Designing a nanobody against a Ruminococcus gnavus protein

The target was the RNA polymerase sigma-70 region 2 domain-containing protein of Ruminococcus gnavus: MMSKDTDDIKLIKKAIRGNSTAYGYLIEKHRTYLYKMAFLYTKNEQDALDVVGDTVLKGYLQIKTRLCFRHGLHEC

The starting nanobody, numbered sequentially along its chain, was: EVQLVESGGGLVQAGGSLRLSCVASGITFSGNPMAWYRQPPGNERDWVATILMGFTRYADSVKGRFTVSRDNAKNTLYLQMNSLEPEDTATYYCWDDDNGIWGQGTLVTVSS

Co-folded model of the target and the binder:
């Protein structure tokens, strides 16, 4: 998923530094795949949307928390 | 300067509906996460809903009744609130996670 795309590597670096737009582009590139995988296991459209939404938002929050801890920032 | 201005609050009877708007200025919406929070009288600010791109999440207390959406061309975040209950009475705020800013809030009062 990331190994062949220099663009993904750039987006990942920006996202890790807290750039939410870069995170958004990264997940948008994969959103159809994410939904298909969630639907295959949930067999339900609403459940699949909930799973994908939860995963995407938890991933975003995890990145922001890591950045704050890594740099010892007080404003987290 | 980045600003968020909520509107659409008011008095509504239980079972009714309201649509809140949050208009942003000084930024262009793109991939930034946006959220709705609410603060009931005398209580803390509680999370209601979040949207990131087309991905959404809702607090359990509003799931199935509230819908968050965004119109990037209008720089506007929406909260459609259906089947309102007295417990939904609160000042509703929008939140822009990129800039760490709140709007001024819009009051929603749900009467029995």
């Amino acid at each position: 998923m990331m190994s062949k795309d220099t663009d993904d590597i750039k987006l990942i670096k920006k996202a890790i530094r807290g750039n939410s737009t870069a995170y958004g582009y990264l997940i948008e590139k994969h959103r159809t795949y994410l939904y298909k995988m969630a639907f295959l296991y949930t067999k339900n459209e609403q459940d699949a949307l909930d799973v994908v939404g939860d995963t995407v938002l938890k991933g975003y929050l995890q990145i922001k928390t890591r950045l704050c801890f890594r740099h010892g920032l007080h404003e987290c | 300067e980045v600003q968020l201005v909520e509107s659409g609050g008011g008095l509504v009877q239980a079972g009714g509906s309201l649509r809140l708007s949050c208009v942003a200025s000084g930024i262009t919406f793109s991939g930034n996460p946006m959220a709705w929070y609410r603060q009931p009288p005398g209580n803390e600010r509680d999370w209601v809903a979040t949207i990131l791109m087309g991905f959404t999440r809702y607090a359990d207390s509003v799931k199935g009744r509230f819908t968050v959406s965004r119109d990037n061309a209008k720089n506007t975040l929406y909260l459609q609130m259906n089947s309102l209950e007295p417990e939904d009475t609160a000042t509703y705020y929008c939140w822009d996670d990129d800039n760490g800013i709140w709007g001024q809030g819009t009051l929603v009062t749900v009467s029995s």

All structures and binding changes were computed, not measured, with each mutant judged by how its predicted interface scored.

1. The binder swaps P33→L in CDR1 and M53→L, F55→G and R57→S in CDR2 scored below the starting design, which remained the baseline. Neither protein could be placed reliably on the target, so no contacts explained the drop.

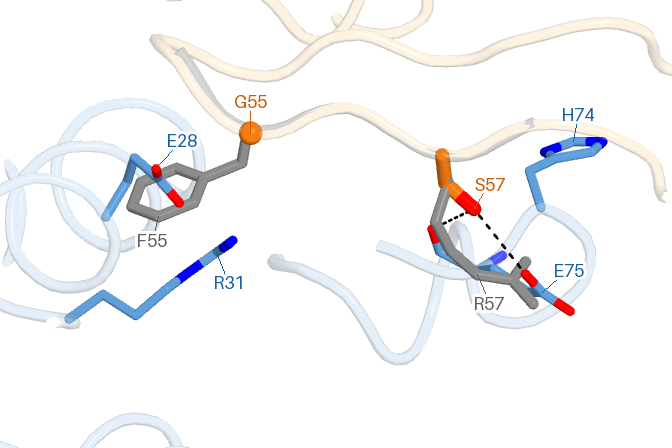
F55→G and R57→S near target E28 and R31, with the old binder overlaid on the new pose, old side chains gray, new ones orange and target residues blue. Dashes in these pictures mark polar contacts in a single prediction; the description keeps to bonds found in a majority of the models.

2. Pairing F55→Q with R57→S was expected to reduce affinity. CDR2 traded an aromatic ring and a positive charge for neutral polar groups, but its placement stayed uncertain.

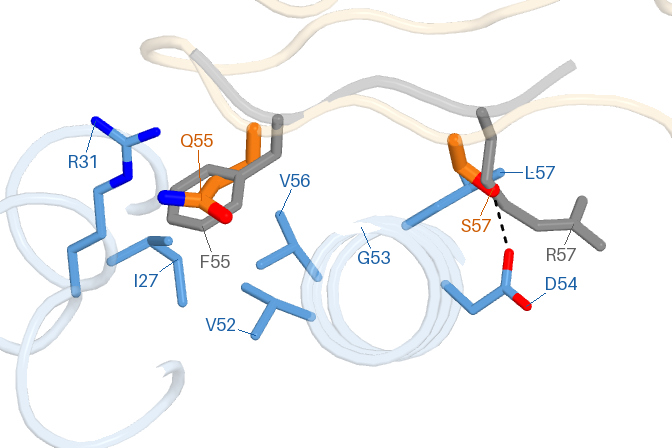
F55→Q and R57→S beside target I27, D54 and V56.

3. The mutant carrying F55→L and R57→K was inferior by the score. Position 55 stayed hydrophobic and 57 stayed positive, but again there was no trustworthy complex to interpret.

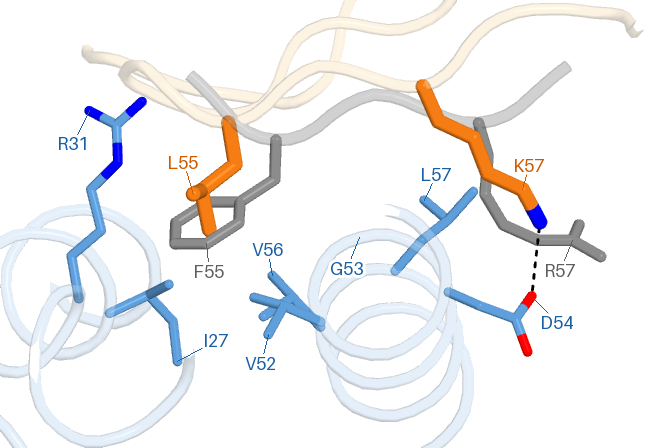
F55→L and R57→K beside target V52, D54 and L57.

4. With Y58→N in CDR2 and G100→Y in CDR3, the binder scored far above the start and became the baseline. A well-defined complex emerged, yet N58 made no lasting contact and Y100 only grazed target K64. Their own contacts did not explain so large a gain.

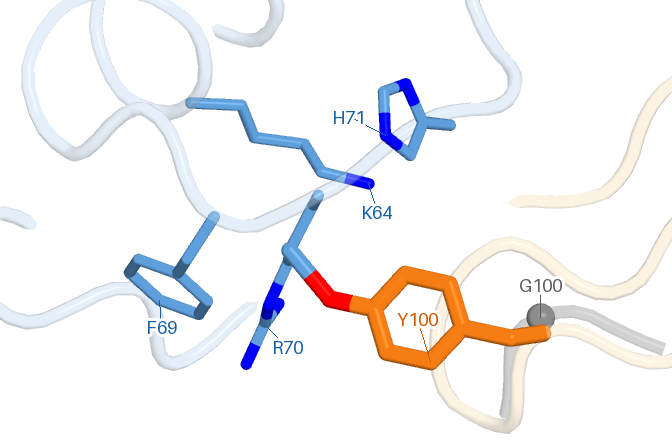
G100→Y near target K64, F69 and H71.

5. Combining T50→P, F55→H and R57→Y in CDR2 with Y100→F was expected to reduce affinity greatly. In the baseline, T50 rested on target L57, F55 nestled against target I27, R31, V52 and V56, and R57 formed a salt bridge with target D54. The mutant had no dependable placement. Polar histidine may have suited that largely hydrophobic patch poorly, or proline may have distorted the backbone.

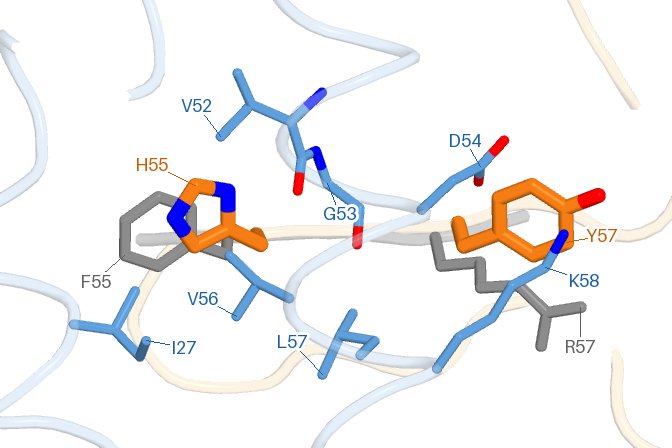
F55→H and R57→Y, overlaid on the baseline pose, near target I27, D54 and V56.

6. P33→L, M53→Q, N58→Y and the CDR3 swap D97→E scored about level with the baseline, which was retained. Like proline, L33 lay against target Y60, and it added a backbone hydrogen bond to target S20. Q53 kept methionine's contact with target G24 but lost Y25 and E28, while position 58 stayed unengaged. E97 preserved the hydrogen bond to target Y60 and the salt bridge to K64. Gains and losses may have cancelled.

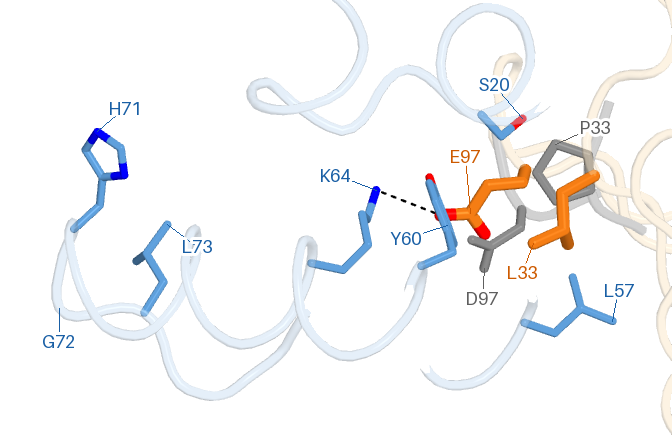
D97→E and P33→L among target S20, Y60 and K64.

7. M34→L in CDR1, together with M53→F, R57→S and D97→Q, was expected to enhance affinity, and all four swaps entered the baseline. The binder shifted: F53 met target S20, G24 and I27, where methionine had met G24, Y25 and E28. S57 settled against target D50 and G53, giving up the D54 salt bridge but escaping the like charge of target K58. Q97 exchanged bonds to target Y60 and K64 for contact with L61, and position 34 stayed unengaged. Improved packing, including binder L52 against target V56, may have outweighed the lost salt bridges.

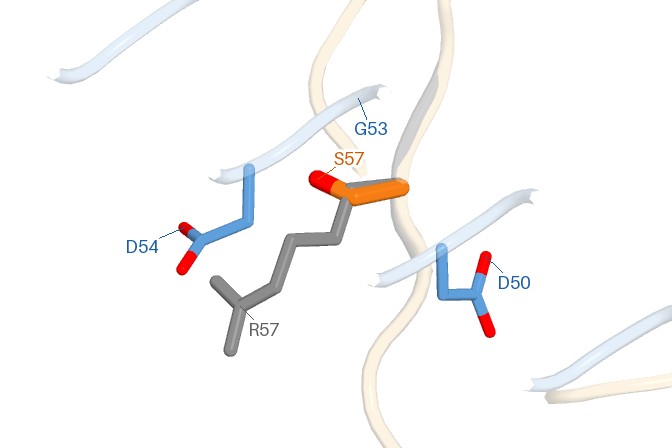
R57→S near target D50, G53 and D54, with the old binder overlaid on the new pose.

8. P33→G with the CDR2 swaps T50→I, L52→E and S57→Y scored far below the baseline. P33, T50 and L52 had all leaned on target L57, with L52 also reaching V56 and Y60. The mutant could not be placed reliably. A charge on this hydrophobic surface was a plausible cause, as were a looser CDR1 and crowding by tyrosine.

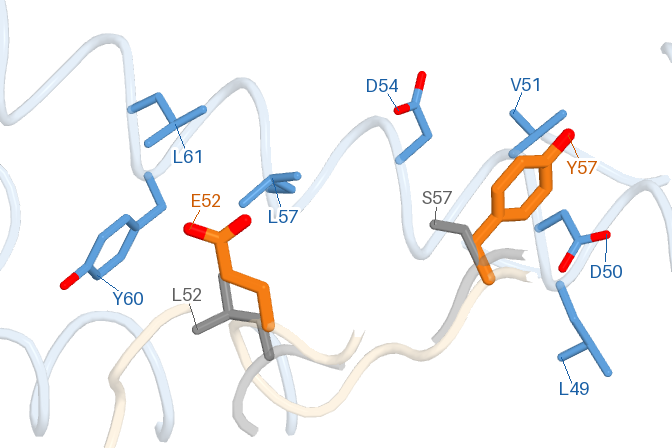
S57→Y and L52→E, overlaid on the baseline pose, near target D50, L57 and Y60.

9. G31→I and P33→W in CDR1, plus F55→M and N58→H, gave a mutant far inferior by the score. P33 had fitted against target L57 and Y60, F55 had covered its hydrophobic patch, and N58 had come to hydrogen-bond with target D50. No reliable complex remained, perhaps because the bulkier CDR1 no longer fitted, though no single swap could be blamed.

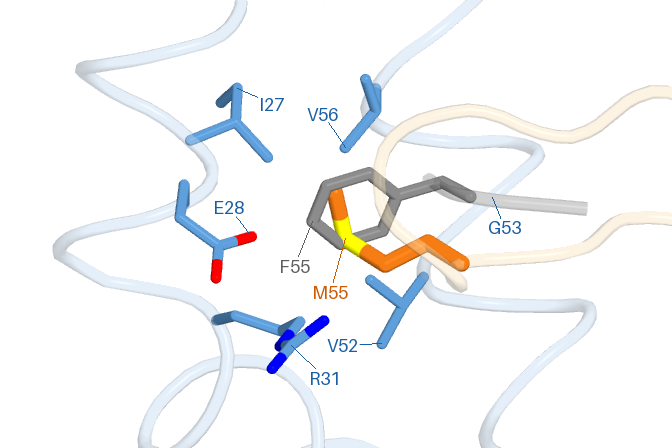
F55→M beside target I27, V52 and V56.

10. For F55→H with S57→R, a large reduction in affinity was expected. H55 kept contact with target I27, R31 and V56 but lost E28 and V52. R57 regained its salt bridge to target D54, while binder N58 lost its bonds to target D50. Since an earlier baseline had tolerated arginine, the more polar ring was a reasonable suspect, though untested alone.

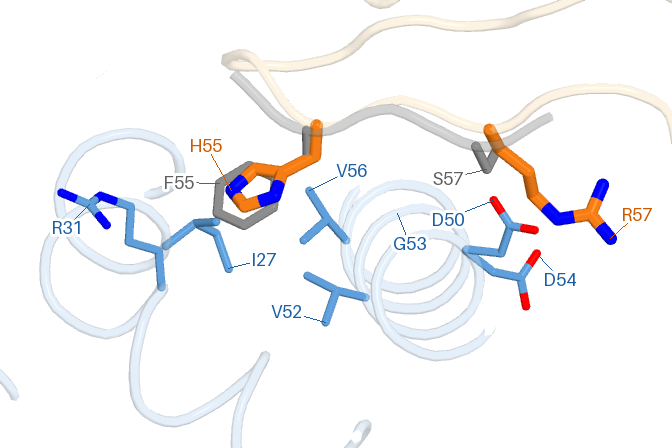
F55→H and S57→R near target I27, V52 and D54.

11. S57→H and Y100→M together scored below the baseline. Histidine added a hydrogen bond to target D50, but binder framework residue K63 lost its salt bridge to that aspartate. Methionine also gave up tyrosine's contact with target C76. Either loss could have outweighed the new bond.

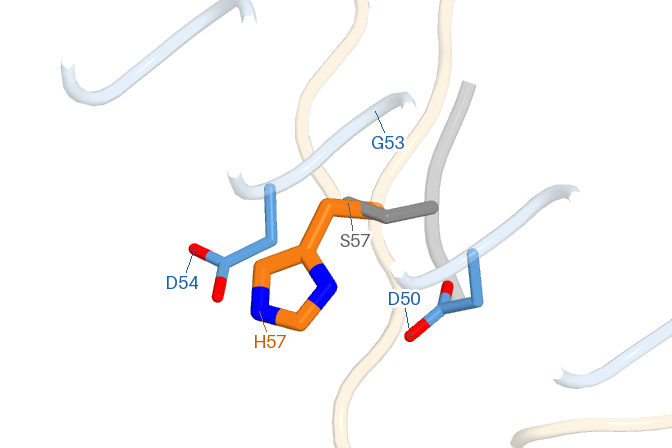
S57→H beside target D50, G53 and D54.

12. The mutant with G31→D and F55→W was inferior by the score. G31 had only brushed target Y60, whereas D31 touched target S20. Tryptophan kept most of phenylalanine's partners but lost target E28, and binder G54 lost its backbone hydrogen bond to target R31. The larger ring may have nudged the loop aside.

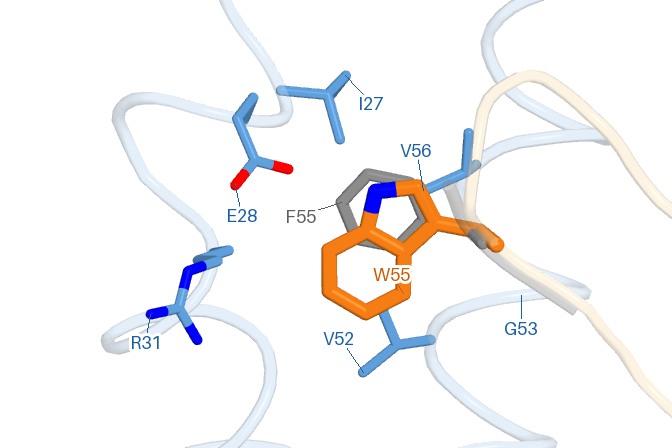
F55→W among target I27, E28, R31 and V56.

13. G31→R with T50→L was expected to reduce affinity sharply. The new arginine reached target T21 and formed a salt bridge with E28. However, L50 merely skimmed target L57, on which threonine had rested, and binder N58 lost a hydrogen bond to target D50. The added charge pair apparently could not offset a poorer fit.

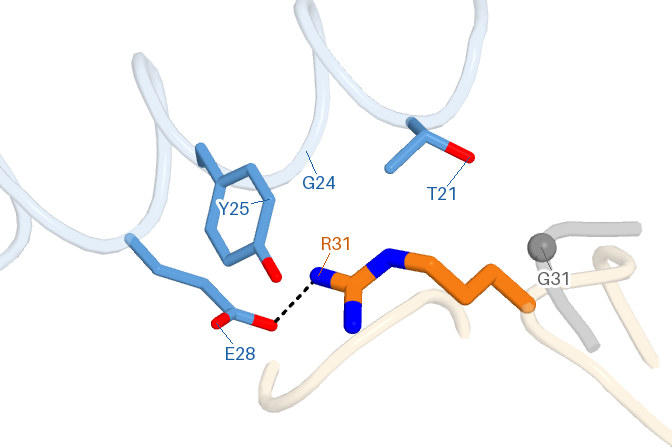
G31→R near target T21, Y25 and E28.

14. With G31→M and N58→Y, the binder scored far below the baseline. Methionine found target T21, but tyrosine lost asparagine's hydrogen bonds to target D50, and binder P33 left target L57. Mutant 6 had tolerated N58→Y when asparagine had no partner, so any cost of that swap probably depended on the pose.

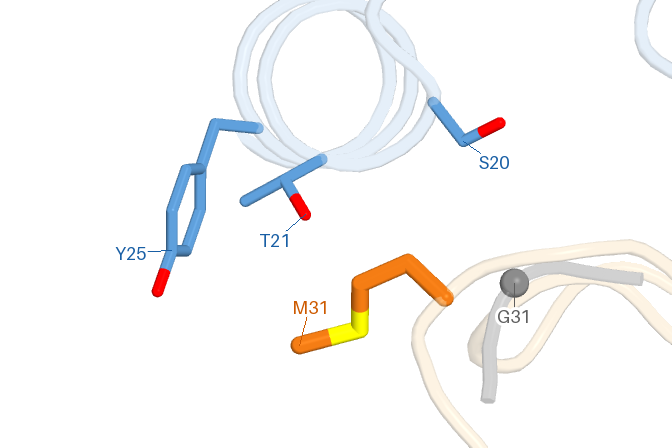
G31→M near target S20, T21 and Y25.

15. The CDR2 swaps G54→S and T56→I left expected affinity essentially unchanged and were not kept. Serine hydrogen-bonded to target E28 as well as glycine's partner, R31, while position 56 stayed peripheral. Binder P33 and L52 lost contact with target L57 and V56, respectively, possibly offsetting the polar gains.

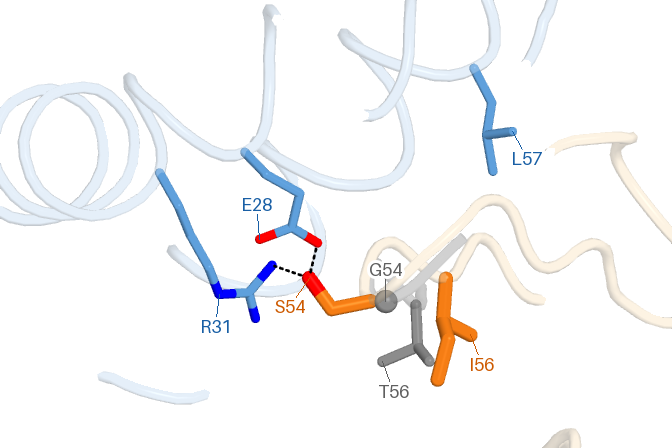
G54→S and T56→I near target E28, R31 and L57.

16. F53→K with the CDR3 swap D98→R was far inferior by the score. F53 had covered target S20, G24 and I27, while D98 had hydrogen-bonded to target Y60 and paired with the charge of K64. The mutant's placement became uncertain. Losing the ring and putting a positive charge near that lysine could both have hurt.

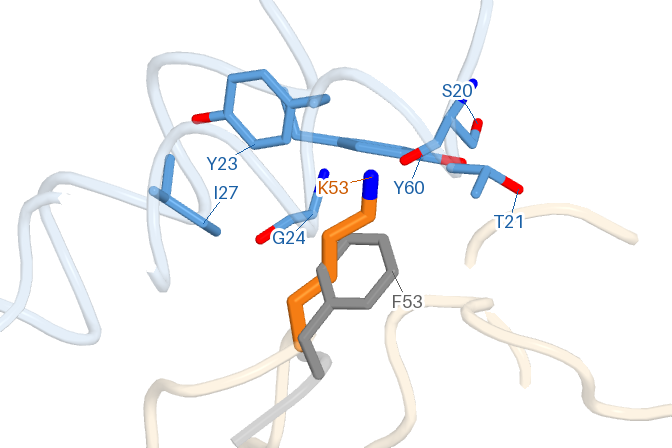
F53→K, overlaid on the baseline pose, near target S20, G24 and I27.

17. N32→L and P33→L in CDR1 scored above the baseline and were kept. N32 had grazed target Y60, and L32 had no consistent partner. Where proline had met target L57 and Y60, L33 met Y60, L61 and K64. The binder shifted, and its G31 backbone hydrogen-bonded to target T21. Leucine's longer hydrophobic reach may have helped in this setting, although mutants 1 and 6 had carried P33→L without a gain.

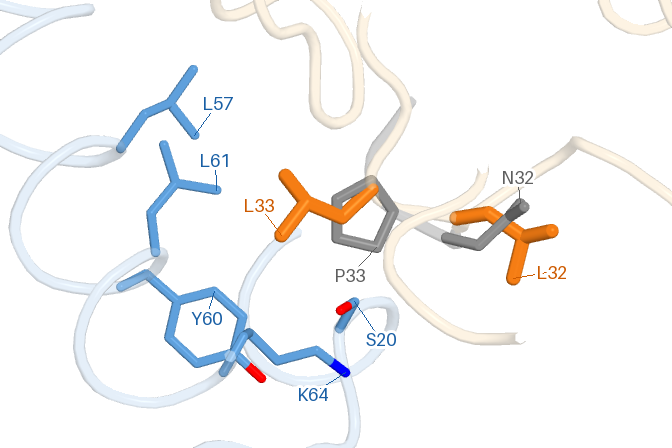
P33→L and N32→L near target Y60, L61 and K64, with the old binder overlaid on the new pose.

Mutant 17 was the best overall, scoring far above the start with a confidently predicted interface. It carried N32→L, P33→L, M34→L, M53→F, R57→S, Y58→N, D97→Q and G100→Y: EVQLVESGGGLVQAGGSLRLSCVASGITFSGLLLAWYRQPPGNERDWVATILFGFTSNADSVKGRFTVSRDNAKNTLYLQMNSLEPEDTATYYCWDQDNYIWGQGTLVTVSS

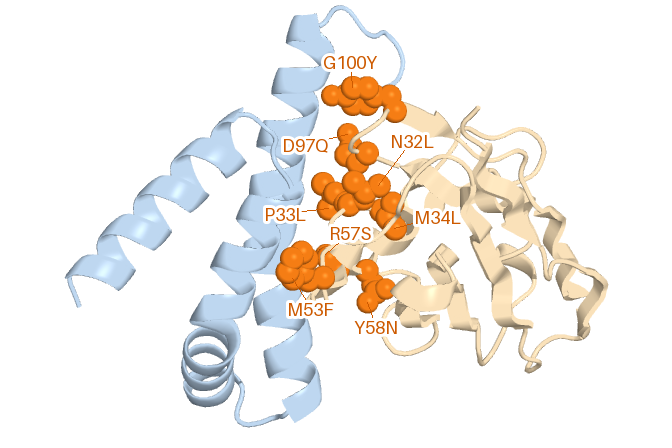
The final complex, with the target pale blue, the binder pale orange and side chains changed from the start as orange spheres.

The predictions favored a hydrophobic binder surface laid across the target's helices. Phenylalanine at 55 covered target I27, V52, V56 and L57, and another at 53 lay over target T21, G24, Y25 and E28. Leucine at 52 reached target Y23 and L57, while leucine at 33 met target Y60 and L61, the latter shared with binder T50.

Around that core, they favored mostly polar partners: the G31 backbone for target T21, a small S57 and a positive K63 for target D54, and a neutral Q97 and an acidic D98 for target K64. An aromatic Y100 extended the interface to target C68 and L73.

They disfavored every mutant that replaced F55, T50 or G31, put a charge at 52 or 53, or reversed the charge at 98, even when a new salt bridge formed. Because swaps always came in groups, each single-position preference remained an inference.